# Editing an antibody against a DUF2190 family protein

How does an antibody grip a surface with so few large side chains to hold? This site on a DUF2190 family protein from Kocuria rhizophila is made mostly of alanine, serine, threonine and other small residues, with some charged groups among them. It offers loops, strands and exposed backbone, but little bulky hydrophobic surface.

The target sequence: MAYQSNPVFEYFNDSDRLTCLAGEDLVGKTFVKLAPSTNPQVPAVVPCAAGDRPFGVAQCDKKKGEKVTVYRRGVVSVTASAALTAGKIATAGANGKAAASTDNTGYGFVLADTANGDDAAVALAL

The starting antibody Fv, heavy and light variable domains: VH: EVQLQESGPSLVKPSQTLSLTCSVTGDSVTSKRSSWIRKFPGNKLEYMGYISKSGNIFYHPSLKSRISITRDTSKNQYYLQLNSVTTEDTATYYCARDMNEYWGQGTSVTVSS VL: DIVLTQSPATLSVTPGDSVSLSCRASQSIADALHWYQQKSHESPRLLIKYASKSLSGIPSRFSGSGSGTDFTLSINSVETEDFGMYFCQQAFTEGETFGGGTKLEIK

Structure prediction before any mutation:
């Protein structure tokens, strides 16, 4: 087993999270969406594609079939797929990375200027 | 003051794995983004991918199934591994850091039988 | 992917001429466009970042302009040391696509 972590950083003490089942391999610090599940106490999640509506942010790297912590609220790190400006709203981009909203709709505020590929501080508003 | 130096083989046979090392001096390997870029014959540059300060990974889609970028903080190095090479992977390989502000000297790699 | 188209492919000039090199993006990249010079047998050198910001140690004859999809690198009074390849690169997305380059050569 290769060690893979890529954990979310929590910027404040105000996050909420759920335990989910990884329906596919997950990359930490990326948006995930709900997948089909017959057990409402263990929702299944998969990576977002660009434009998908996220359920939350994966806490760390996980393999399909593993349990994963998913952030639903709080200010957490999300990998930026593009340059982001403080005050802009994040949406799910390619591979579940944070992209800038073009229409002021989305899933959380970006709190600090972020270069593409770096961790954005996203105040989740799911 | 930041210096980057590529090292590795100059000749690799088709179907083998190309492994390159970038040695970083004057800065920590985790303090900035660490990238690999290659230049093909004919002066074409291709951004291969990066590992970010916090460990975020990006790989060019055309390489995604074959490429790995890793780092070792104790040696202050980062690495490129490119599997199943063909003659089309013949290029000069560069390590670059800090959104490509710092570049190594480049290492020429030929893929040939 | 974002495609960057550089024109012209080759620009033949006499030292002392002033020139402009074009880079056109297939979609808006705001100001996230970088310019590089690469001379024979050297590594690329970053000249301009974010369309118009010069780096320390870069001669003032180099300047950049543009935003959105159309970008220009200008060289006032080309010197013999300026001949070589010039590349643009987008840094708007993590793909960081390079243009095909413009060769600046002596007429």
């Amino acid at each position: 087993m290769a060690y893979q972590s890529n954990p979310v950083f929590e910027y404040f003490n105000d996050s909420d999270r759920l335990t989910c089942l990884a329906g596919e391999d997950l990359v930490g610090k990326t948006f995930v969406k709900l997948a089909p599940s017959t057990n409402p106490q263990v929702p299944a999640v998969v990576p977002c594609a660009a434009g998908d509506r996220p359920f939350g942010v994966a806490q760390c790297d996980k393999k399909k079939g593993e349990k994963v912590t998913v952030y639903r609220r709080g200010v957490v790190s999300v990998t930026a797929s593009a340059a982001l400006t403080a005050g802009k709203i994040a949406t799910a981009g390619a591979n579940g990375k944070a992209a800038a909203s073009t229409d002021n709709t989305g899933y959380g505020f970006v709190l600090a200027d972020t270069a593409n590929g770096d961790d954005a501080a996203v105040a989740l508003a799911l | 003051e930041v210096q980057l130096q590529e090292s590795g083989p100059s000749l690799v046979k088709p179907s083998q794995t190309l492994s390159l090392t970038c040695s970083v001096t004057g800065d920590s390997v985790t303090s900035k983004r660490s990238s690999w870029i290659r230049k093909f014959p004919g002066n074409k540059l291709e951004y291969m991918g990066y590992i970010s300060k916090s460990g975020n990974i990006f790989y060019h889609p055309s390489l995604k199934s074959r490429i790995s970028i890793t780092r070792d903080t104790s040696k202050n190095q980062y690495y490129l591994q490119l599997n199943s090479v063909t003659t089309e992977d013949t290029a000069t390989y560069y390590c670059a850091r800090d959104m490509n502000e710092y570049w190594g000297q480049g290492t020429s790699v030929t893929v040939s039988s | 992917d974002i495609v960057l188209t550089q024109s012209p492919a080759t620009l033949s000039v006499t030292p002392g001429d002033s020139v402009s090199l074009s880079c056109r993006a297939s979609q808006s990249i705001a100001d996230a466009l970088h310019w590089y010079q690469q001379k024979s047998h050297e590594s690329p050198r970053l000249l301009i970042k974010y369309a118009s910001k010069s780096l320390s140690g870069i001669p003032s004859r180099f300047s950049g302009s543009g935003s959105g999809t159309d970008f220009t690198l200008s060289i006032n009074s080309v010197e013999t040391e300026d001949f070589g390849m010039y590349f643009c690169q987008q840094a708007f997305t993590e793909g960081e696509t390079f243009g095909g380059g413009t060769k600046l050569e002596i007429k």

Residues are numbered sequentially along each chain, not by an antibody numbering scheme. The structures and effects described here are all computational predictions, and none has been measured.

At the start, heavy R33 hydrogen bonds to target N116, while heavy CDR2 meets the target around G117 and D119. Light CDR3 makes backbone hydrogen bonds to target S81 and A83, and light E94 forms a salt bridge with target K97. Each step edits the working design, the best so far, and is compared with it.

1. What happens with heavy M99Q and light A32L? Computed binding goes up. In heavy CDR3, M99 only grazes target N116, whereas Q99 packs against target A115. In light CDR1, A32 has no steady contact, but the longer leucine reaches target A83. Heavy Y50 and S52 also gain contacts around target N116 and G117, while heavy R33 and N56 lose some hydrogen bonds. Closer packing against small residues plausibly outweighs those losses, though neither edit can be credited alone. Both enter the working design.

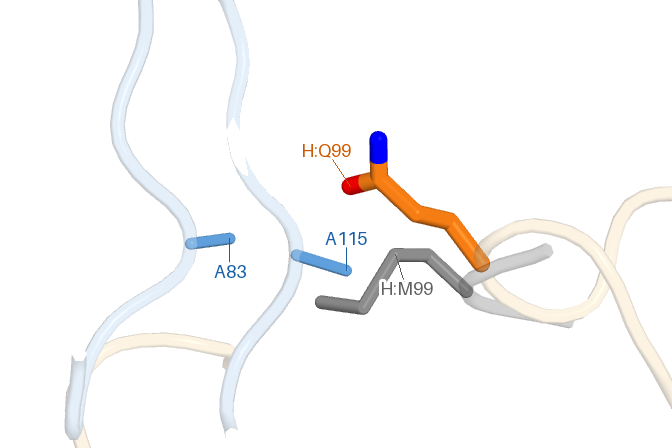
Heavy M99Q near target A83 and A115, with the old binder laid onto the new pose, the old side chain in gray, the new one in orange and target residues in blue. Each close-up shows one of several predicted models, with close polar atoms joined by dashes; the description keeps to bonds found in a majority of the models.

2. How do heavy Q99T, light F92W and light T93S fare together? Computed binding drops sharply, and the variant has no reliable docked structure. In the working design, heavy Q99 rests on target A115, light F92 lies against target A100 and T102, and the backbone of light T93 bonds to target N116. Threonine may be too short to replace the glutamine, or tryptophan too broad for the phenylalanine's place, but without a trustworthy pose these are guesses. None of the edits is kept.

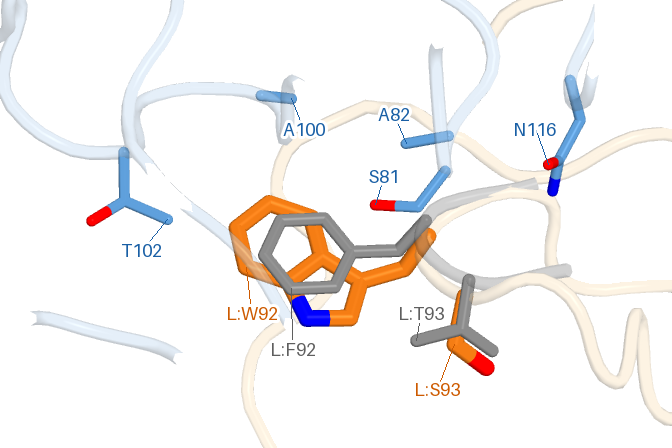
Light F92W and T93S, with target S81, A82, A100, T102 and N116.

3. What about light Y50H with light E94I? Computed binding falls a long way, with no dependable pose. Light Y50, in CDR2, packs against target A83 and T85, and histidine offers a smaller ring to cover them. Light E94 packs against target S81 and K97, bonds to the S81 backbone and pairs with the lysine's charge. Isoleucine cannot form that salt bridge, a reasonable suspect although either edit could be responsible. The working design stays as it is.

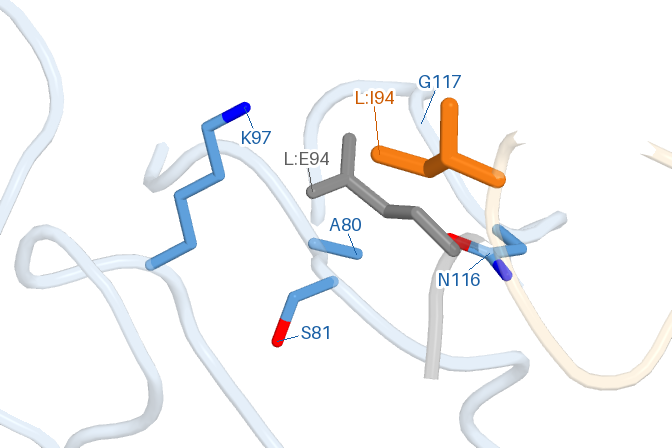
Light E94I, with target A80, S81, K97, N116 and G117.

4. Where do heavy R33H, light A91S and light T93N take the design? Computed binding goes up by a large margin. In heavy CDR1, H33 keeps the arginine's hydrogen bond to the target N116 backbone and adds packing against A115 and N116. Light S91 keeps the backbone bond to target A83 and now packs there too, though the alanine's bond to N116 is gone. Light N93 makes the same backbone bond to target N116 as the threonine. Nearby, light E96 gains a hydrogen bond to target N116 and heavy N56 packs on target G117, while light E94 loses its S81 backbone bond and K97 packing. A snugger fit around the target's A115–N116 loop may explain the gain. All three edits carry forward.

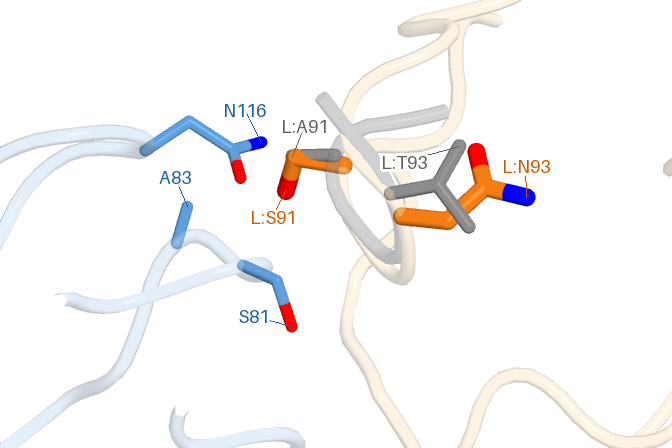
Light A91S and T93N, with target S81, A83 and N116.

5. What is the effect of heavy Y50R, heavy S54D and light L32F? Computed binding goes far down, and the placement of the antibody becomes uncertain. Heavy Y50 packs against target N116 and G117 and bonds to the glycine's backbone. Glycine leaves room for a flat ring to come close, a fit that arginine may not reproduce. Heavy S54 only brushes target G117 and D118, so aspartate would put negative charge near an acidic residue. Light L32, now in only light contact with target A82, A83 and A100, becomes bulkier. The causes cannot be separated, and the set is dropped.

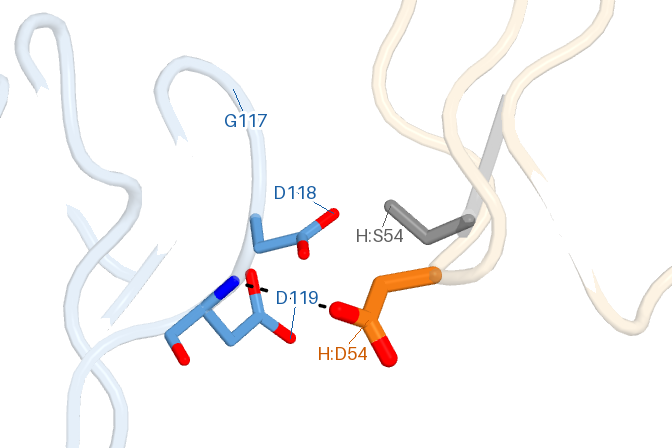
Heavy S54D, with target G117, D118 and D119.

6. What follows from heavy H33F and light S28Q? Computed binding is much lower, and no credible pose emerges. Phenylalanine keeps a ring at heavy 33 but lacks the nitrogens that let histidine hydrogen bond to the target N116 backbone. Light S28 packs against target T102, where a longer glutamine might be crowded. Either could matter, and both are discarded.

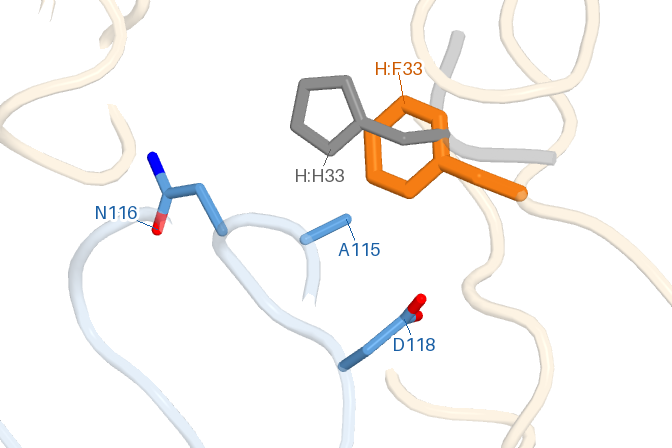
Heavy H33F, with target A115, N116 and D118.

7. How does the design respond to heavy N56F, light Y50W and light F92V? Computed binding plunges, leaving the pose in doubt. Heavy N56 packs on target G117 and bonds to its backbone, and a phenylalanine side chain cannot make that bond. On the light chain, the ring against target A83 and T85 grows, while the ring against target A100 and T102 gives way to a short, branched group. Hydrophobic character alone does not seem to be enough for this set of positions. The working design is unchanged.

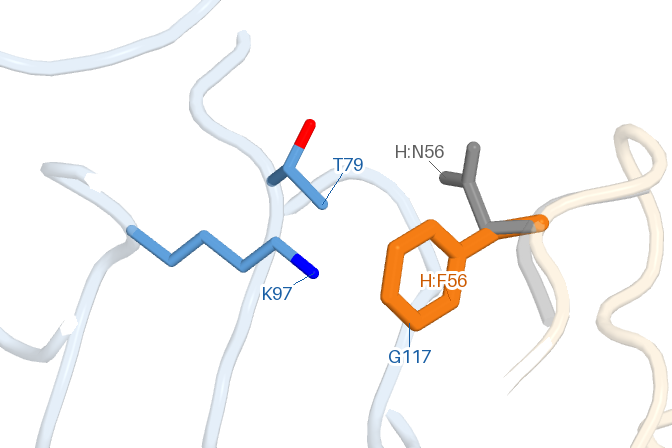
Heavy N56F, with the variant laid onto the earlier design's pose, near target T79, K97 and G117.

8. What do light D31E and light S52T do? Computed binding holds about level. Light 31, in CDR1, forms a salt bridge with target K88 as either aspartate or glutamate, so this pairing appears to tolerate the extra length. Light 52 has no steady target contact before or after. Neither edit is adopted here.

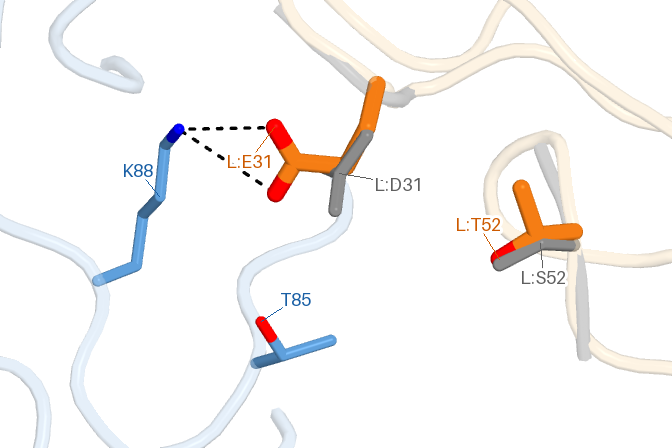
Light D31E and S52T, with target T85 and K88.

9. And light D31E together with heavy N100G and light G95N? Computed binding goes up. Light E31 again keeps the salt bridge with target K88, while heavy 100 and light 95, each in its chain's CDR3, make no steady contact in either form. The new contacts appear elsewhere, as light A30 packs against target T102 and light L32 against target A100. Since D31E brings no gain in step 8, the glycine and asparagine edits may be helping indirectly by changing loop shape, but the contacts do not show how. All three join the working design.

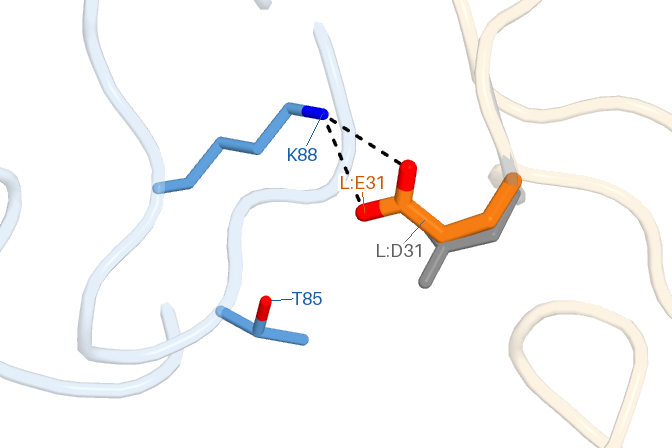
Light D31E, with target T85 and K88.

10. What comes of heavy S54E, light F92L and light E96D? A steep fall in computed binding follows, with no trustworthy pose. As in step 5, heavy 54 brings an acid close to target D118. Leucine at light 92 removes the flat ring from target A100 and T102, and the shorter aspartate at light 96 may not reach target N116 as the glutamate does. Each is a possible cause, and none is retained.

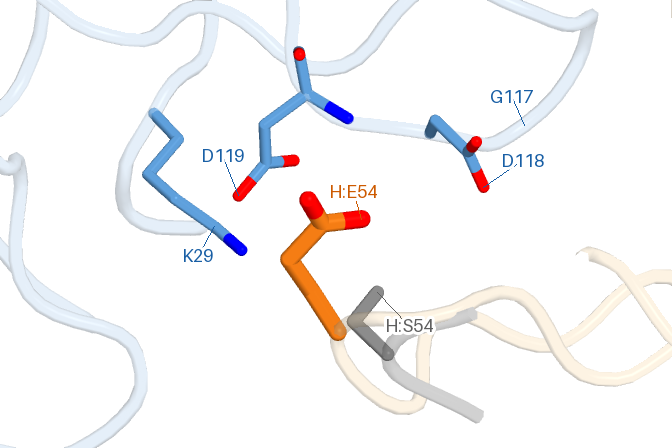
Heavy S54E, with target K29, G117, D118 and D119.

11. How do heavy S52T, heavy Q99I and light F92W turn out? Computed binding goes down heavily, and the model cannot settle on a complex. Heavy S52 lies against target G117 and D118 and bonds to the G117 backbone, so threonine's extra methyl group may crowd it. Isoleucine puts a branched side chain where heavy Q99 meets target A115. Light F92W recurs from step 2, but again alongside a change at heavy 99, so its own effect is unresolved. These edits are left behind.

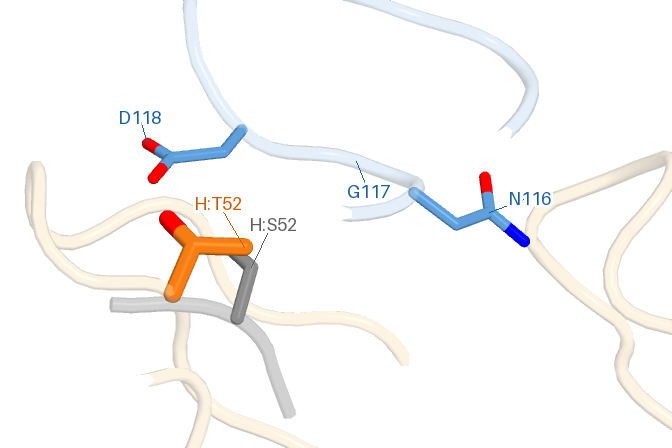
Heavy S52T, with target N116, G117 and D118.

12. What about light Y50R, F92G and E94D? Computed binding is far weaker, and the pose is unreliable. The light chain loses the ring against target A83 and T85 as well as the ring against target A100 and T102. Aspartate keeps the charge at light 94, but may be too short to reach target K97 while packing against S81 and N116. With so much altered, no single loss can be blamed. The working design stands.

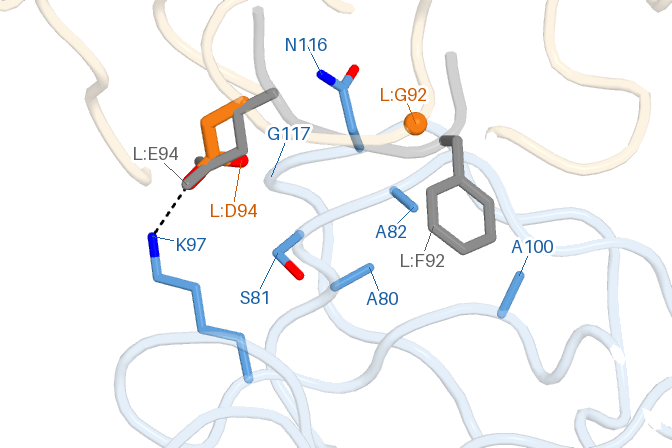
Light E94D and F92G, with target A80, S81, A82, K97, A100, N116 and G117.

13. What happens when heavy T30S accompanies heavy H33R, a return to the starting residue? Computed binding goes down. Heavy 30 has no steady contact either way. At heavy 33, the histidine by now only packs against target A115 and N116, while arginine does this and also bonds to the N116 backbone. Light S91 gains a backbone bond to target N116 too. However, packing is lost between heavy N56 and target G117, light A30 and target T102, and light L32 and target A100. The longer arginine may shift the fit, costing more than the added bonds return. Neither edit is kept.

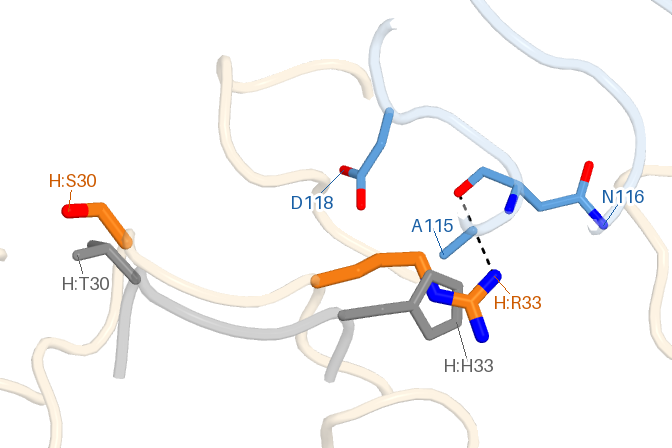
Heavy H33R and T30S, with target A115, N116 and D118.

14. What do heavy N56S and light K53H change? They bring computed binding down. Heavy S56 keeps both the packing on target G117 and the bond to its backbone. Light K53 only skims target T85, and histidine makes no steady contact. Light L32 also loses its packing on target A100, but these small changes do not clearly explain the decline. Both edits are set aside.

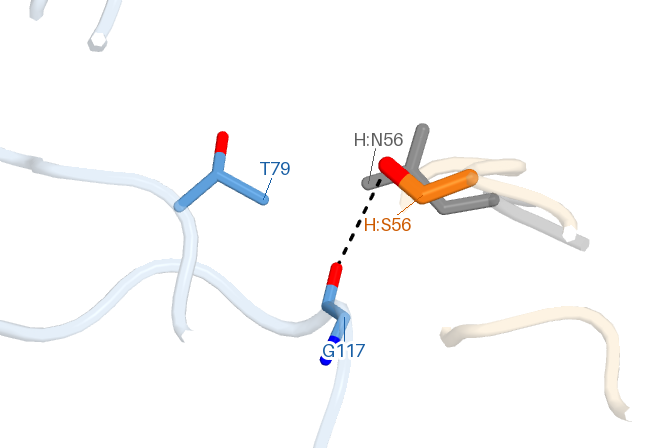
Heavy N56S, with target T79 and G117.

The best design overall is the working design from step 9. It carries heavy R33H, M99Q and N100G with light D31E, A32L, A91S, T93N and G95N. Its computed binding is far above the starting design's, and its interface is predicted with confidence.

Its sequence: VH: EVQLQESGPSLVKPSQTLSLTCSVTGDSVTSKHSSWIRKFPGNKLEYMGYISKSGNIFYHPSLKSRISITRDTSKNQYYLQLNSVTTEDTATYYCARDQGEYWGQGTSVTVSS VL: DIVLTQSPATLSVTPGDSVSLSCRASQSIAELLHWYQQKSHESPRLLIKYASKSLSGIPSRFSGSGSGTDFTLSINSVETEDFGMYFCQQSFNENETFGGGTKLEIK

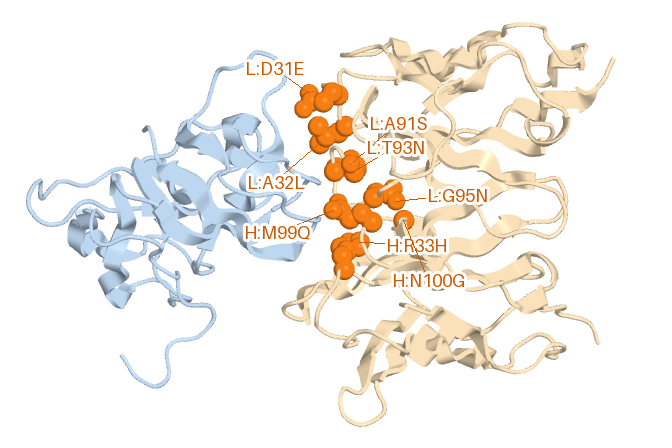
The whole final complex, with the target in pale blue, the binder in pale orange and side chains that differ from the start as orange spheres.

So what does this target want? The predictions favor close packing and polar contacts around its A115–D118 stretch. On the heavy chain, that means compact H33 and long, polar Q99 against target A115, with aromatic Y50 and small, polar S52 and N56 bonding to the target G117 backbone. Heavy K53 meets target D118, while light E96 and the backbone of light N93 bond to target N116.

Across the rest of the site, the predictions favor light-chain rings on small target residues: Y50 on A83 and T85, and F92 on A100 and T102. Light S28, A30, L32 and S91 fill in around them. Acidic side chains answer the target's lysines, with glutamate at light 94 for K97 and either acid at light 31 for K88.

The modelled results argue against replacing those rings or light E94, putting an acid at heavy 54, branched residues at heavy 99, or arginine or phenylalanine at heavy 33. Each warning comes from combined edits, so it is provisional. The predictions also suggest caution about gaining a hydrogen bond at the cost of packing elsewhere.